Researcher: The target is a CD3324 family protein from Terrisporobacter glycolicus: MEGGYIYIPKKNKKSWGENTNTKNELKKRNEEILIKYSGGISVKDLANEYYLTQSSIRRIIRSLKK

The starting nanobody, numbered sequentially like the target, is: QVQLVESGGGSVQAGGSLRLSCAASGYTSSISAMGWFRQAPGKEREGVAALSTDGGKTYYADSVKGRFTVSLDNAKNTVYLQMNSLKPEDTALYYCAAIRFHYDGDRFYGYTFYWGQGTQVTVSA

Structure prediction before any mutation:
């Protein structure tokens, strides 16, 4: 069984939800990304939706490849 | 431990339909999402359809939107994939997957995927 990828958030000042609870939002974000990817949403579309680079999306989902 | 058992695969002509089932057993109370992946020969495994177990939100690959429907029967711990208007390019080994998220308090530490053994879907022209 493959273990999960742990995402450690980068410091980010303004490009992401200024009026949100950062801890709760990061938990929900990573869960949503993984579920959407499992449902076939592309890395490109996820990057666009979440204002992340494609490299960051790939890092979050990397363990699914094994 | 979670065990996943797929069924419902088979051969069908293009334009036909199949319904896949995946029954989950074992420690299922903390499963956060379930879905379907597929792998055609020579290709990487790809996501097809998934849903969250808490809200019923569903997600689909562009190539299957409008043709495939994923659903969940929580009482039976069973996820389904209804596949309509099948095309030869849908031919693949289809895997059921379940996801458990790991937390320590508020902190996300990762996830575990559980996989079935797969069920073959073959669509002839």
């Amino acid at each position: 069984m493959e273990g999960g990828y742990i995402y450690i958030p980068k410091k980010n000042k303004k490009s992401w939800g200024e009026n949100t609870n950062t801890k709760n939002e990061l938990k929900k974000r990573n869960e949503e990304i993984l579920i959407k990817y499992s449902g076939g949403i592309s890395v490109k579309d996820l990057a666009n939706e979440y204002y992340l680079t494609q490299s960051s999306i790939r890092r979050i989902i990397r363990s699914l490849k094994k | 431990q979670v065990q996943l058992v797929e069924s419902g695969g088979g051969s069908v002509q293009a334009g036909g339909s199949l319904r896949l089932s995946c029954a989950a057993s074992g420690y299922t109370s903390s499963i956060s999402a379930m879905g379907w992946f597929r792998q055609a020969p020579g290709k990487e495994r790809e996501g097809v359809a998934a849903l969250s177990t808490d809200g019923g939100k569903t997600y689909y690959a562009d190539s299957v939107k409008g043709r495939f429907t994923v659903s969940l029967d929580n009482a039976k711990n069973t996820v389904y994939l209804q596949m309509n208007s099948l095309k030869p390019e849908d031919t693949a080994l289809y895997y059921c997957a379940a996801i458990r998220f790991h937390y320590d308090g508020d902190r996300f530490y990762g996830y575990t995927f559980y996989w079935g053994q797969g069920t073959q879907v073959t669509v002839s022209a």

Modeller: All structures and binding effects here are computed, not measured.

Researcher: The first round makes Y111F in CDR3, with no reliable starting pose to show contacts. True or false: predicted binding weakens.

Modeller: False; it is about level. Removing the hydroxyl leaves the pose uncertain, and Y111 stays.

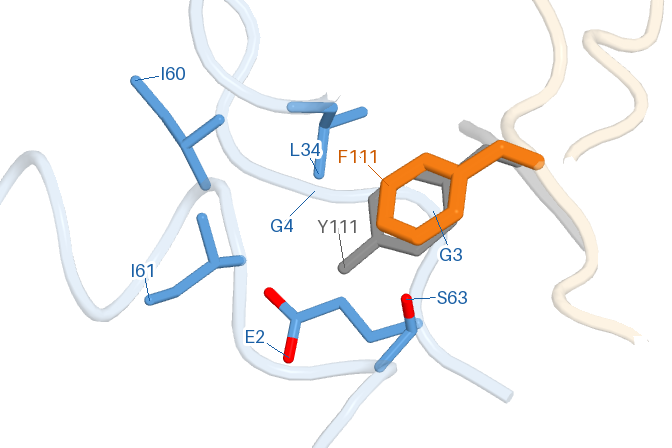
Y111F (old side chain gray, new orange) with target residues (blue) including L34 and I61. Each close-up shows one of several predicted models, with close polar atoms joined by dashes; only those that persist from model to model count as bonds in the text.

Researcher: Next come A50E in CDR2 and I99L and D106R in CDR3, their contacts also unknown. Stronger or weaker?

Modeller: Predicted weaker, so all are dropped. There is still no dependable pose to explain why.

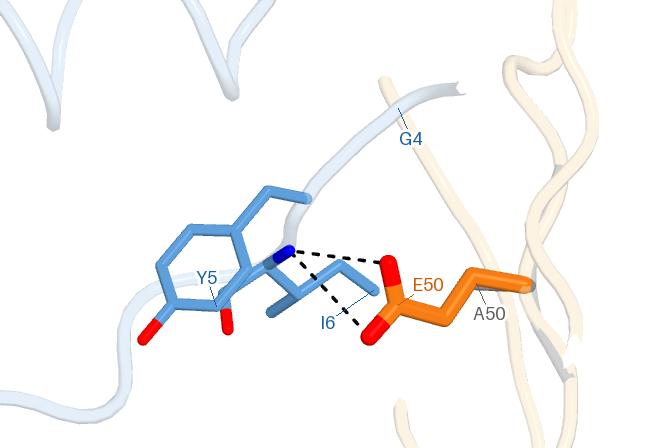
A50E with target G4, Y5 and I6, the old binder laid onto the new pose.

Researcher: From the same uncertain start, does binding go down after H102E and F108L in CDR3?

Modeller: No, predicted binding goes up, and this becomes the working design. A pose emerges, with L108 against target K27 and no steady partner for E102. Leucine may suit the lysine's hydrocarbon stem, but neither mutation is tested alone.

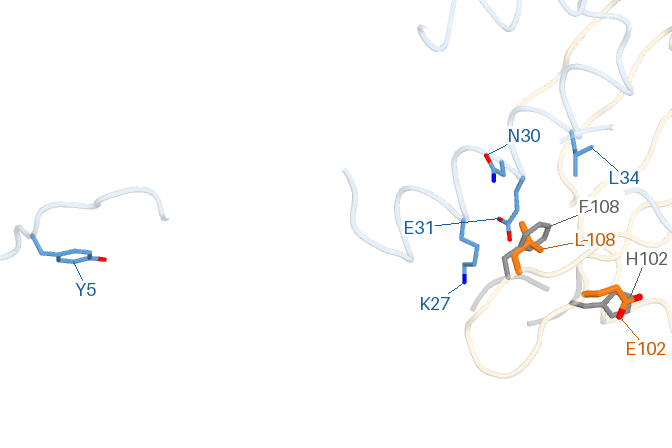
F108L and H102E with target K27, N30, E31 and L34.

Researcher: Y59 in CDR2 rests on target I35 and K36. Does Y59N hurt or help?

Modeller: It hurts predicted binding, and the pose becomes unreliable. Small, polar asparagine probably cannot cover that surface as a ring does.

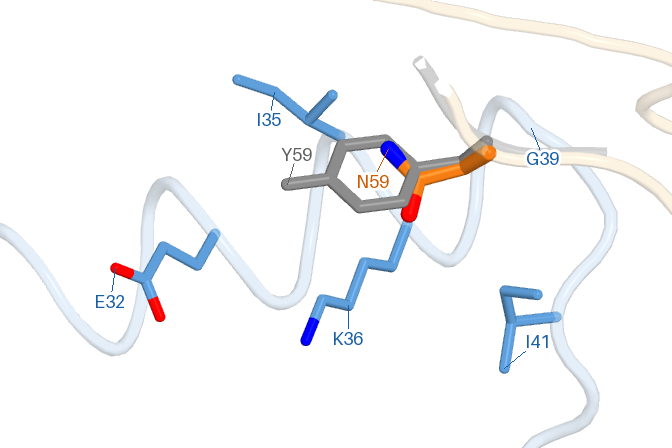
Y59N with target I35, K36 and I41.

Researcher: S32 in CDR1 has no steady contact. How does S32E change affinity?

Modeller: It probably lowers it greatly, and no clear pose remains. The contacts don't explain this, though added bulk or charge might disturb the loop.

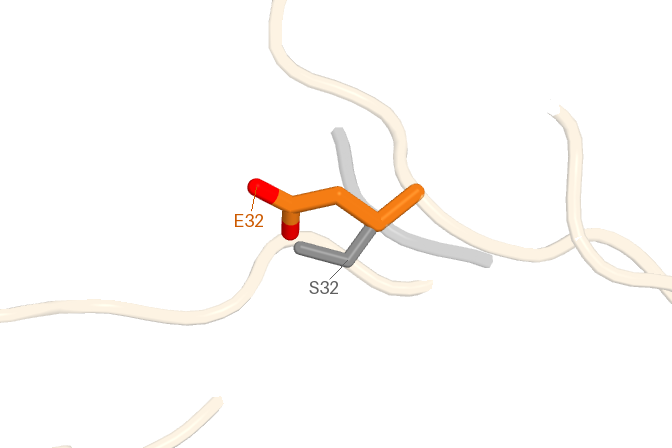
S32E, with no target residue near enough to draw.

Researcher: Y109 in CDR3 also lacks a steady partner. True or false: Y109T weakens binding.

Modeller: False; predicted binding is far better, and the mutation is kept. T109 only grazes target L64 and K66, but binder E102 now meets K66, and binder F113 meets target S38. Shedding the bulky ring may let the loop settle closer.

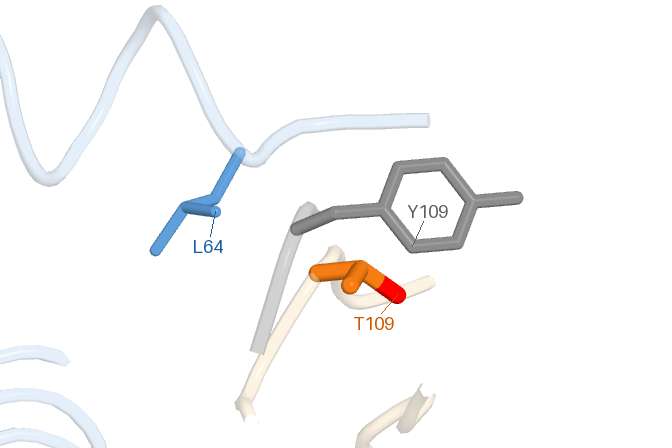
Y109T with target L64.

Researcher: Y59 lies on target I35 and K36, and L108 on K27, N30 and L64. With Y59F and L108P, is the binder stronger or weaker?

Modeller: Weaker, by prediction. F59 adds target E32, while P108 touches only S63 and L64. The pose shifts, and the backbone hydrogen bond to target G39 passes from binder A61 to G47. Proline may distort CDR3, though either mutation could be responsible.

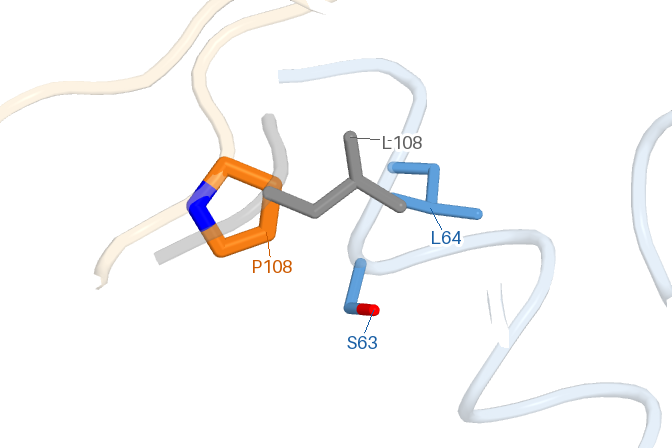
L108P with target S63 and L64, the old binder laid onto the new pose.

Researcher: A33 in CDR1 touches target I35, and F101 in CDR3 covers E31, L34 and I35. Does binding fall after A33V and F101R?

Modeller: Yes, it is predicted to fall steeply. V33 keeps I35 and R101 forms a salt bridge with E31, but position 101 loses L34 and I35, and the binder shifts. The charge pair probably cannot replace that hydrophobic cover, though valine may contribute.

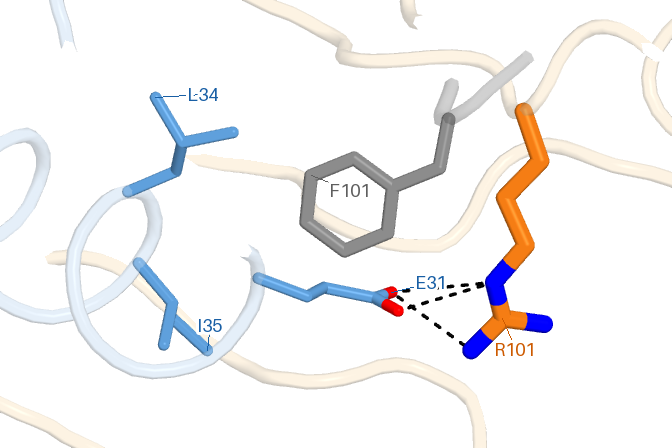
F101R with target E31, L34 and I35.

Researcher: A33 and Y59 both contact target I35, and Y59 also K36. Do A33V and Y59R hurt or help?

Modeller: They hurt predicted binding badly, leaving no trustworthy pose. Arginine could be repelled by K36, or valine could crowd I35.

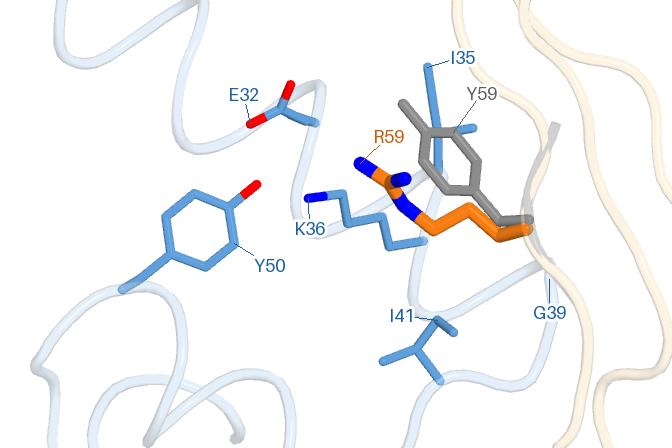
Y59R with target I35, K36 and I41, the variant laid onto the earlier pose.

Researcher: D106 in CDR3 just brushes target T20, K23 and K27. What does D106L do to affinity?

Modeller: It probably lowers it sharply. L106 merely skims K27. A negative charge near those lysines may matter even without close contact.

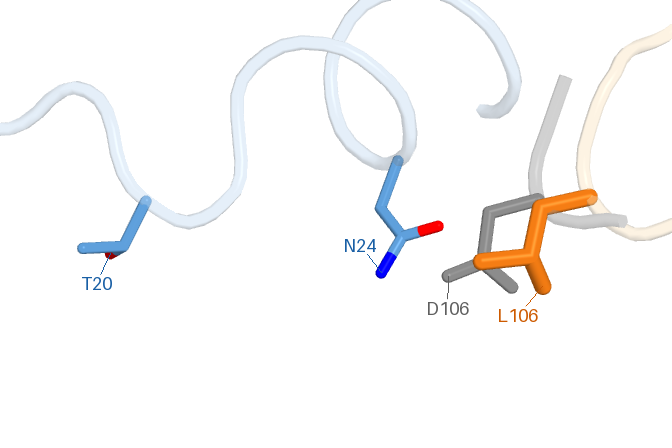
D106L with target T20 and N24.

Researcher: A33 sits on target I35, which L51 in CDR2 grazes. Y111 lies against target L34, L64 and K65, hydrogen-bonds to the I61 backbone, and pairs its own backbone with L64 and K66. True or false: A33E, L51M and Y111M together weaken binding.

Modeller: True; predicted binding is much weaker, with no settled pose. Methionine lacks tyrosine's ring and hydroxyl, and glutamate puts charge against a greasy residue. Either could be costly.

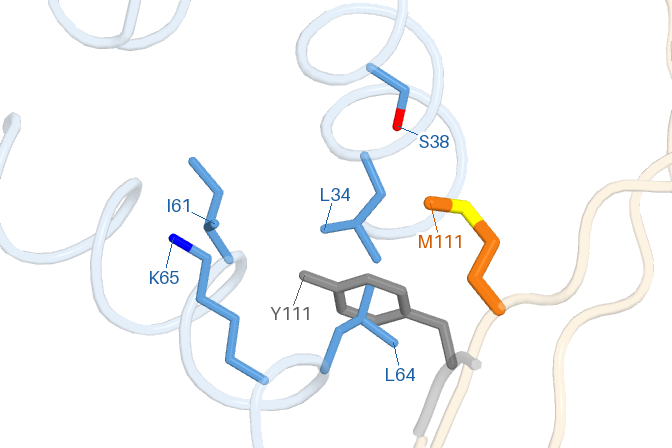
Y111M with target L34, I61, L64 and K65.

Researcher: F101L alone replaces the ring on target E31, L34 and I35. Stronger or weaker?

Modeller: Far weaker in the prediction, and the pose is uncertain. Leucine is hydrophobic too, so the ring's size and flatness appear to matter.

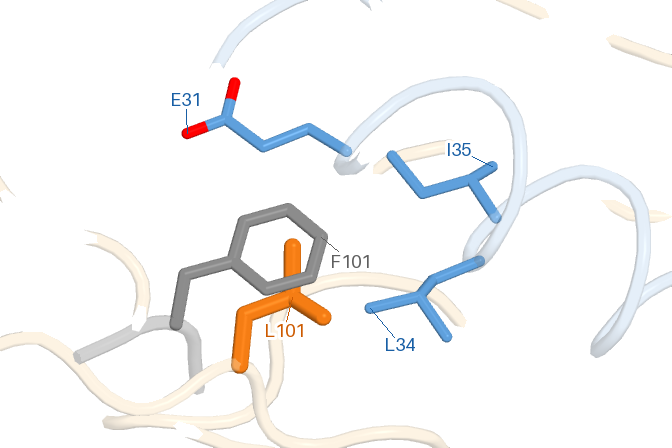
F101L with target E31, L34 and I35.

Researcher: K57 in CDR2 has no steady partner. In CDR3, T112 grazes target K66 and F113 rests on S38. Does binding go down after K57R, T112D and F113Y?

Modeller: No, it is predicted to rise, and all three join the working design. D112 forms a salt bridge with target K65 and lies against K66. Y113 hydrogen-bonds to S38 and reaches K65. R57 stays unengaged, and binder A50 loses S38. The new polar pairings plausibly explain the gain, though neither is isolated.

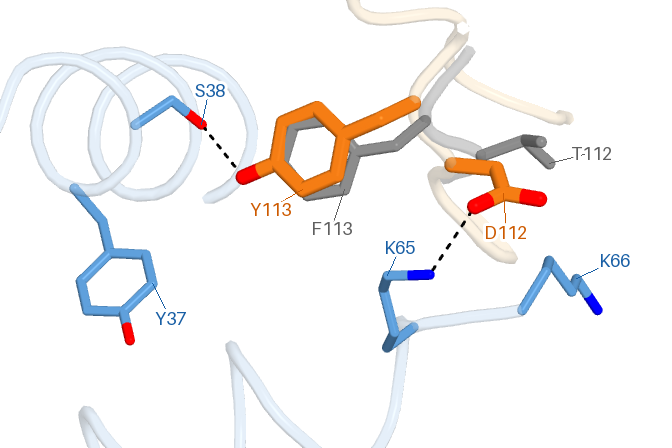
F113Y and T112D with target S38, K65 and K66.

Researcher: S32 now brushes target I35, while Y111 nestles among L34, I61, L64 and K65 with its hydrogen bonds. Do S32G and Y111E hurt or help?

Modeller: They hurt greatly in the model, and no reliable pose survives. Glutamate probably suits that largely hydrophobic site poorly, and glycine may loosen CDR1.

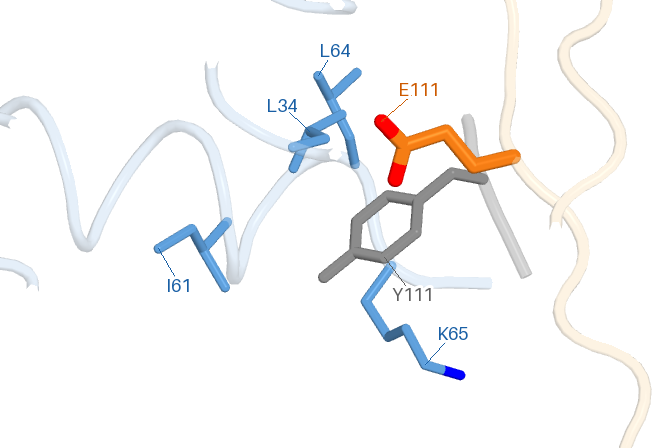
Y111E with target L34, I61, L64 and K65, the variant laid onto the earlier pose.

Researcher: In CDR3, I99 lightly touches target I35 and S38, and G105 has no steady contact. How do I99L and G105D change affinity?

Modeller: They probably raise it, and both are kept. L99 sits properly against I35, perhaps because leucine branches farther from the backbone. D105 finds no steady partner, but its charge could complement the nearby lysine-rich surface, so credit remains open.

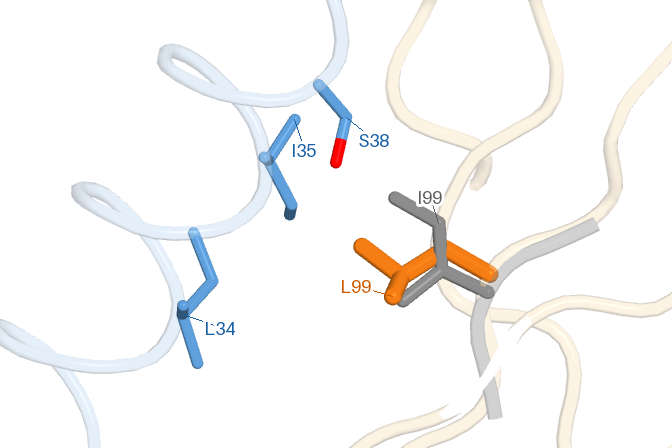
I99L with target L34, I35 and S38.

Researcher: L99 contacts target I35, and Y113 hydrogen-bonds to S38 and leans on K65. True or false: L99H and Y113K weaken binding.

Modeller: True; predicted binding drops heavily. H99 keeps I35 and K113 still touches S38, but the hydrogen bond and K65 contact vanish. The pose shifts, pulling binder A33 off I35 and A61 off target G39 and G40. Lysine may be repelled by K65, and histidine may be too polar for I35.

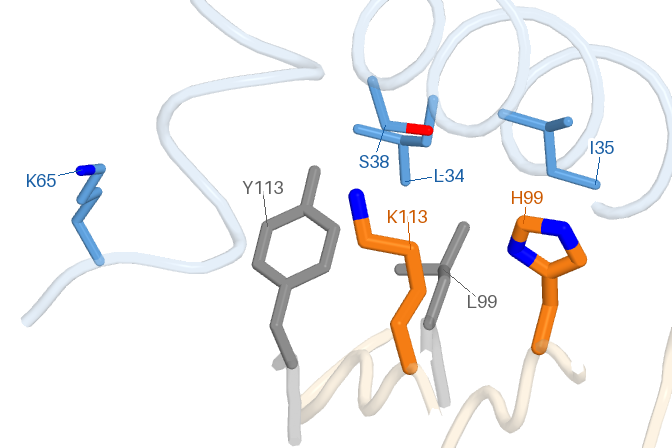
Y113K and L99H with target I35, S38 and K65.

Researcher: S32 skims target I35, and T109 skims L64 and K66. Stronger or weaker with S32V and T109S?

Modeller: Predicted much weaker. V32 has no steady contact, and S109 brushes only L64. Such small contact changes don't explain the drop; loop shape might.

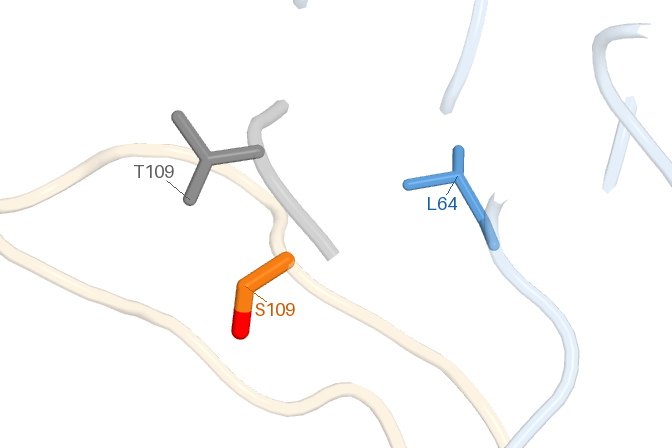
T109S with target L64.

Researcher: F101 covers target E31, L34 and I35, and L108 meets N30, E31 and L64. Does binding decline after F101L and L108I?

Modeller: Yes, predicted binding declines. L101 retains only E31. Binder I108 and L99 pick up L34, A50 regains target S38, and E102 forms a salt bridge with target K66. These gains apparently cannot make up for the ring.

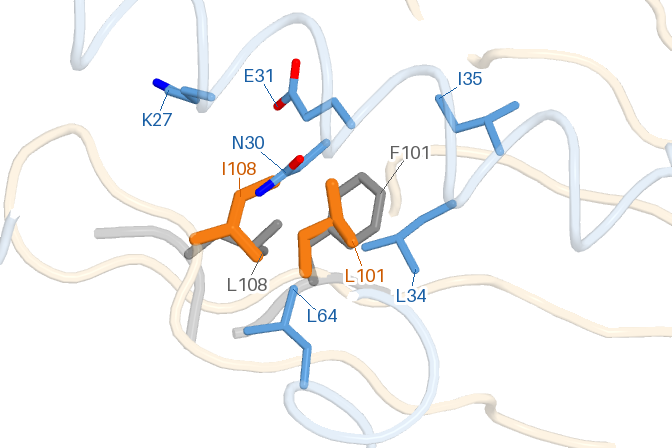
L108I and F101L with target N30, E31, L34, I35 and L64.

Researcher: Which design is best overall?

Modeller: The one carrying K57R, I99L, H102E, G105D, F108L, Y109T, T112D and F113Y. It has a confident pose and is predicted to bind far better than the start: QVQLVESGGGSVQAGGSLRLSCAASGYTSSISAMGWFRQAPGKEREGVAALSTDGGRTYYADSVKGRFTVSLDNAKNTVYLQMNSLKPEDTALYYCAALRFEYDDDRLTGYDYYWGQGTQVTVSA

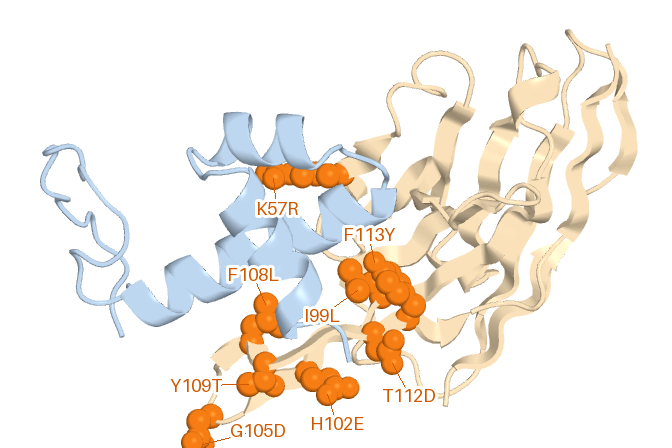
The final complex, target pale blue and binder pale orange, with mutated side chains as orange spheres.

Researcher: What does this target want from a binder?

Modeller: The predictions favor hydrophobic cover for target L34, I35, I61 and L64. The binder supplies it with rings at Y59, F101 and Y111, leucines at 99 and 108, and a small A33.

Around that core, they favor acidic D106 and D112 near target lysines, and tyrosine hydroxyls bonding from binder Y103 to target E31 and Y113 to S38. Framework A61 adds a backbone bond to target G39.

They disfavor shrinking the rings at binder positions 59 and 101, a bulky ring at 109, and replacing S32. Charges in the hydrophobic core and positive side chains beside target lysines also look unfavorable, though that evidence comes from combined mutations.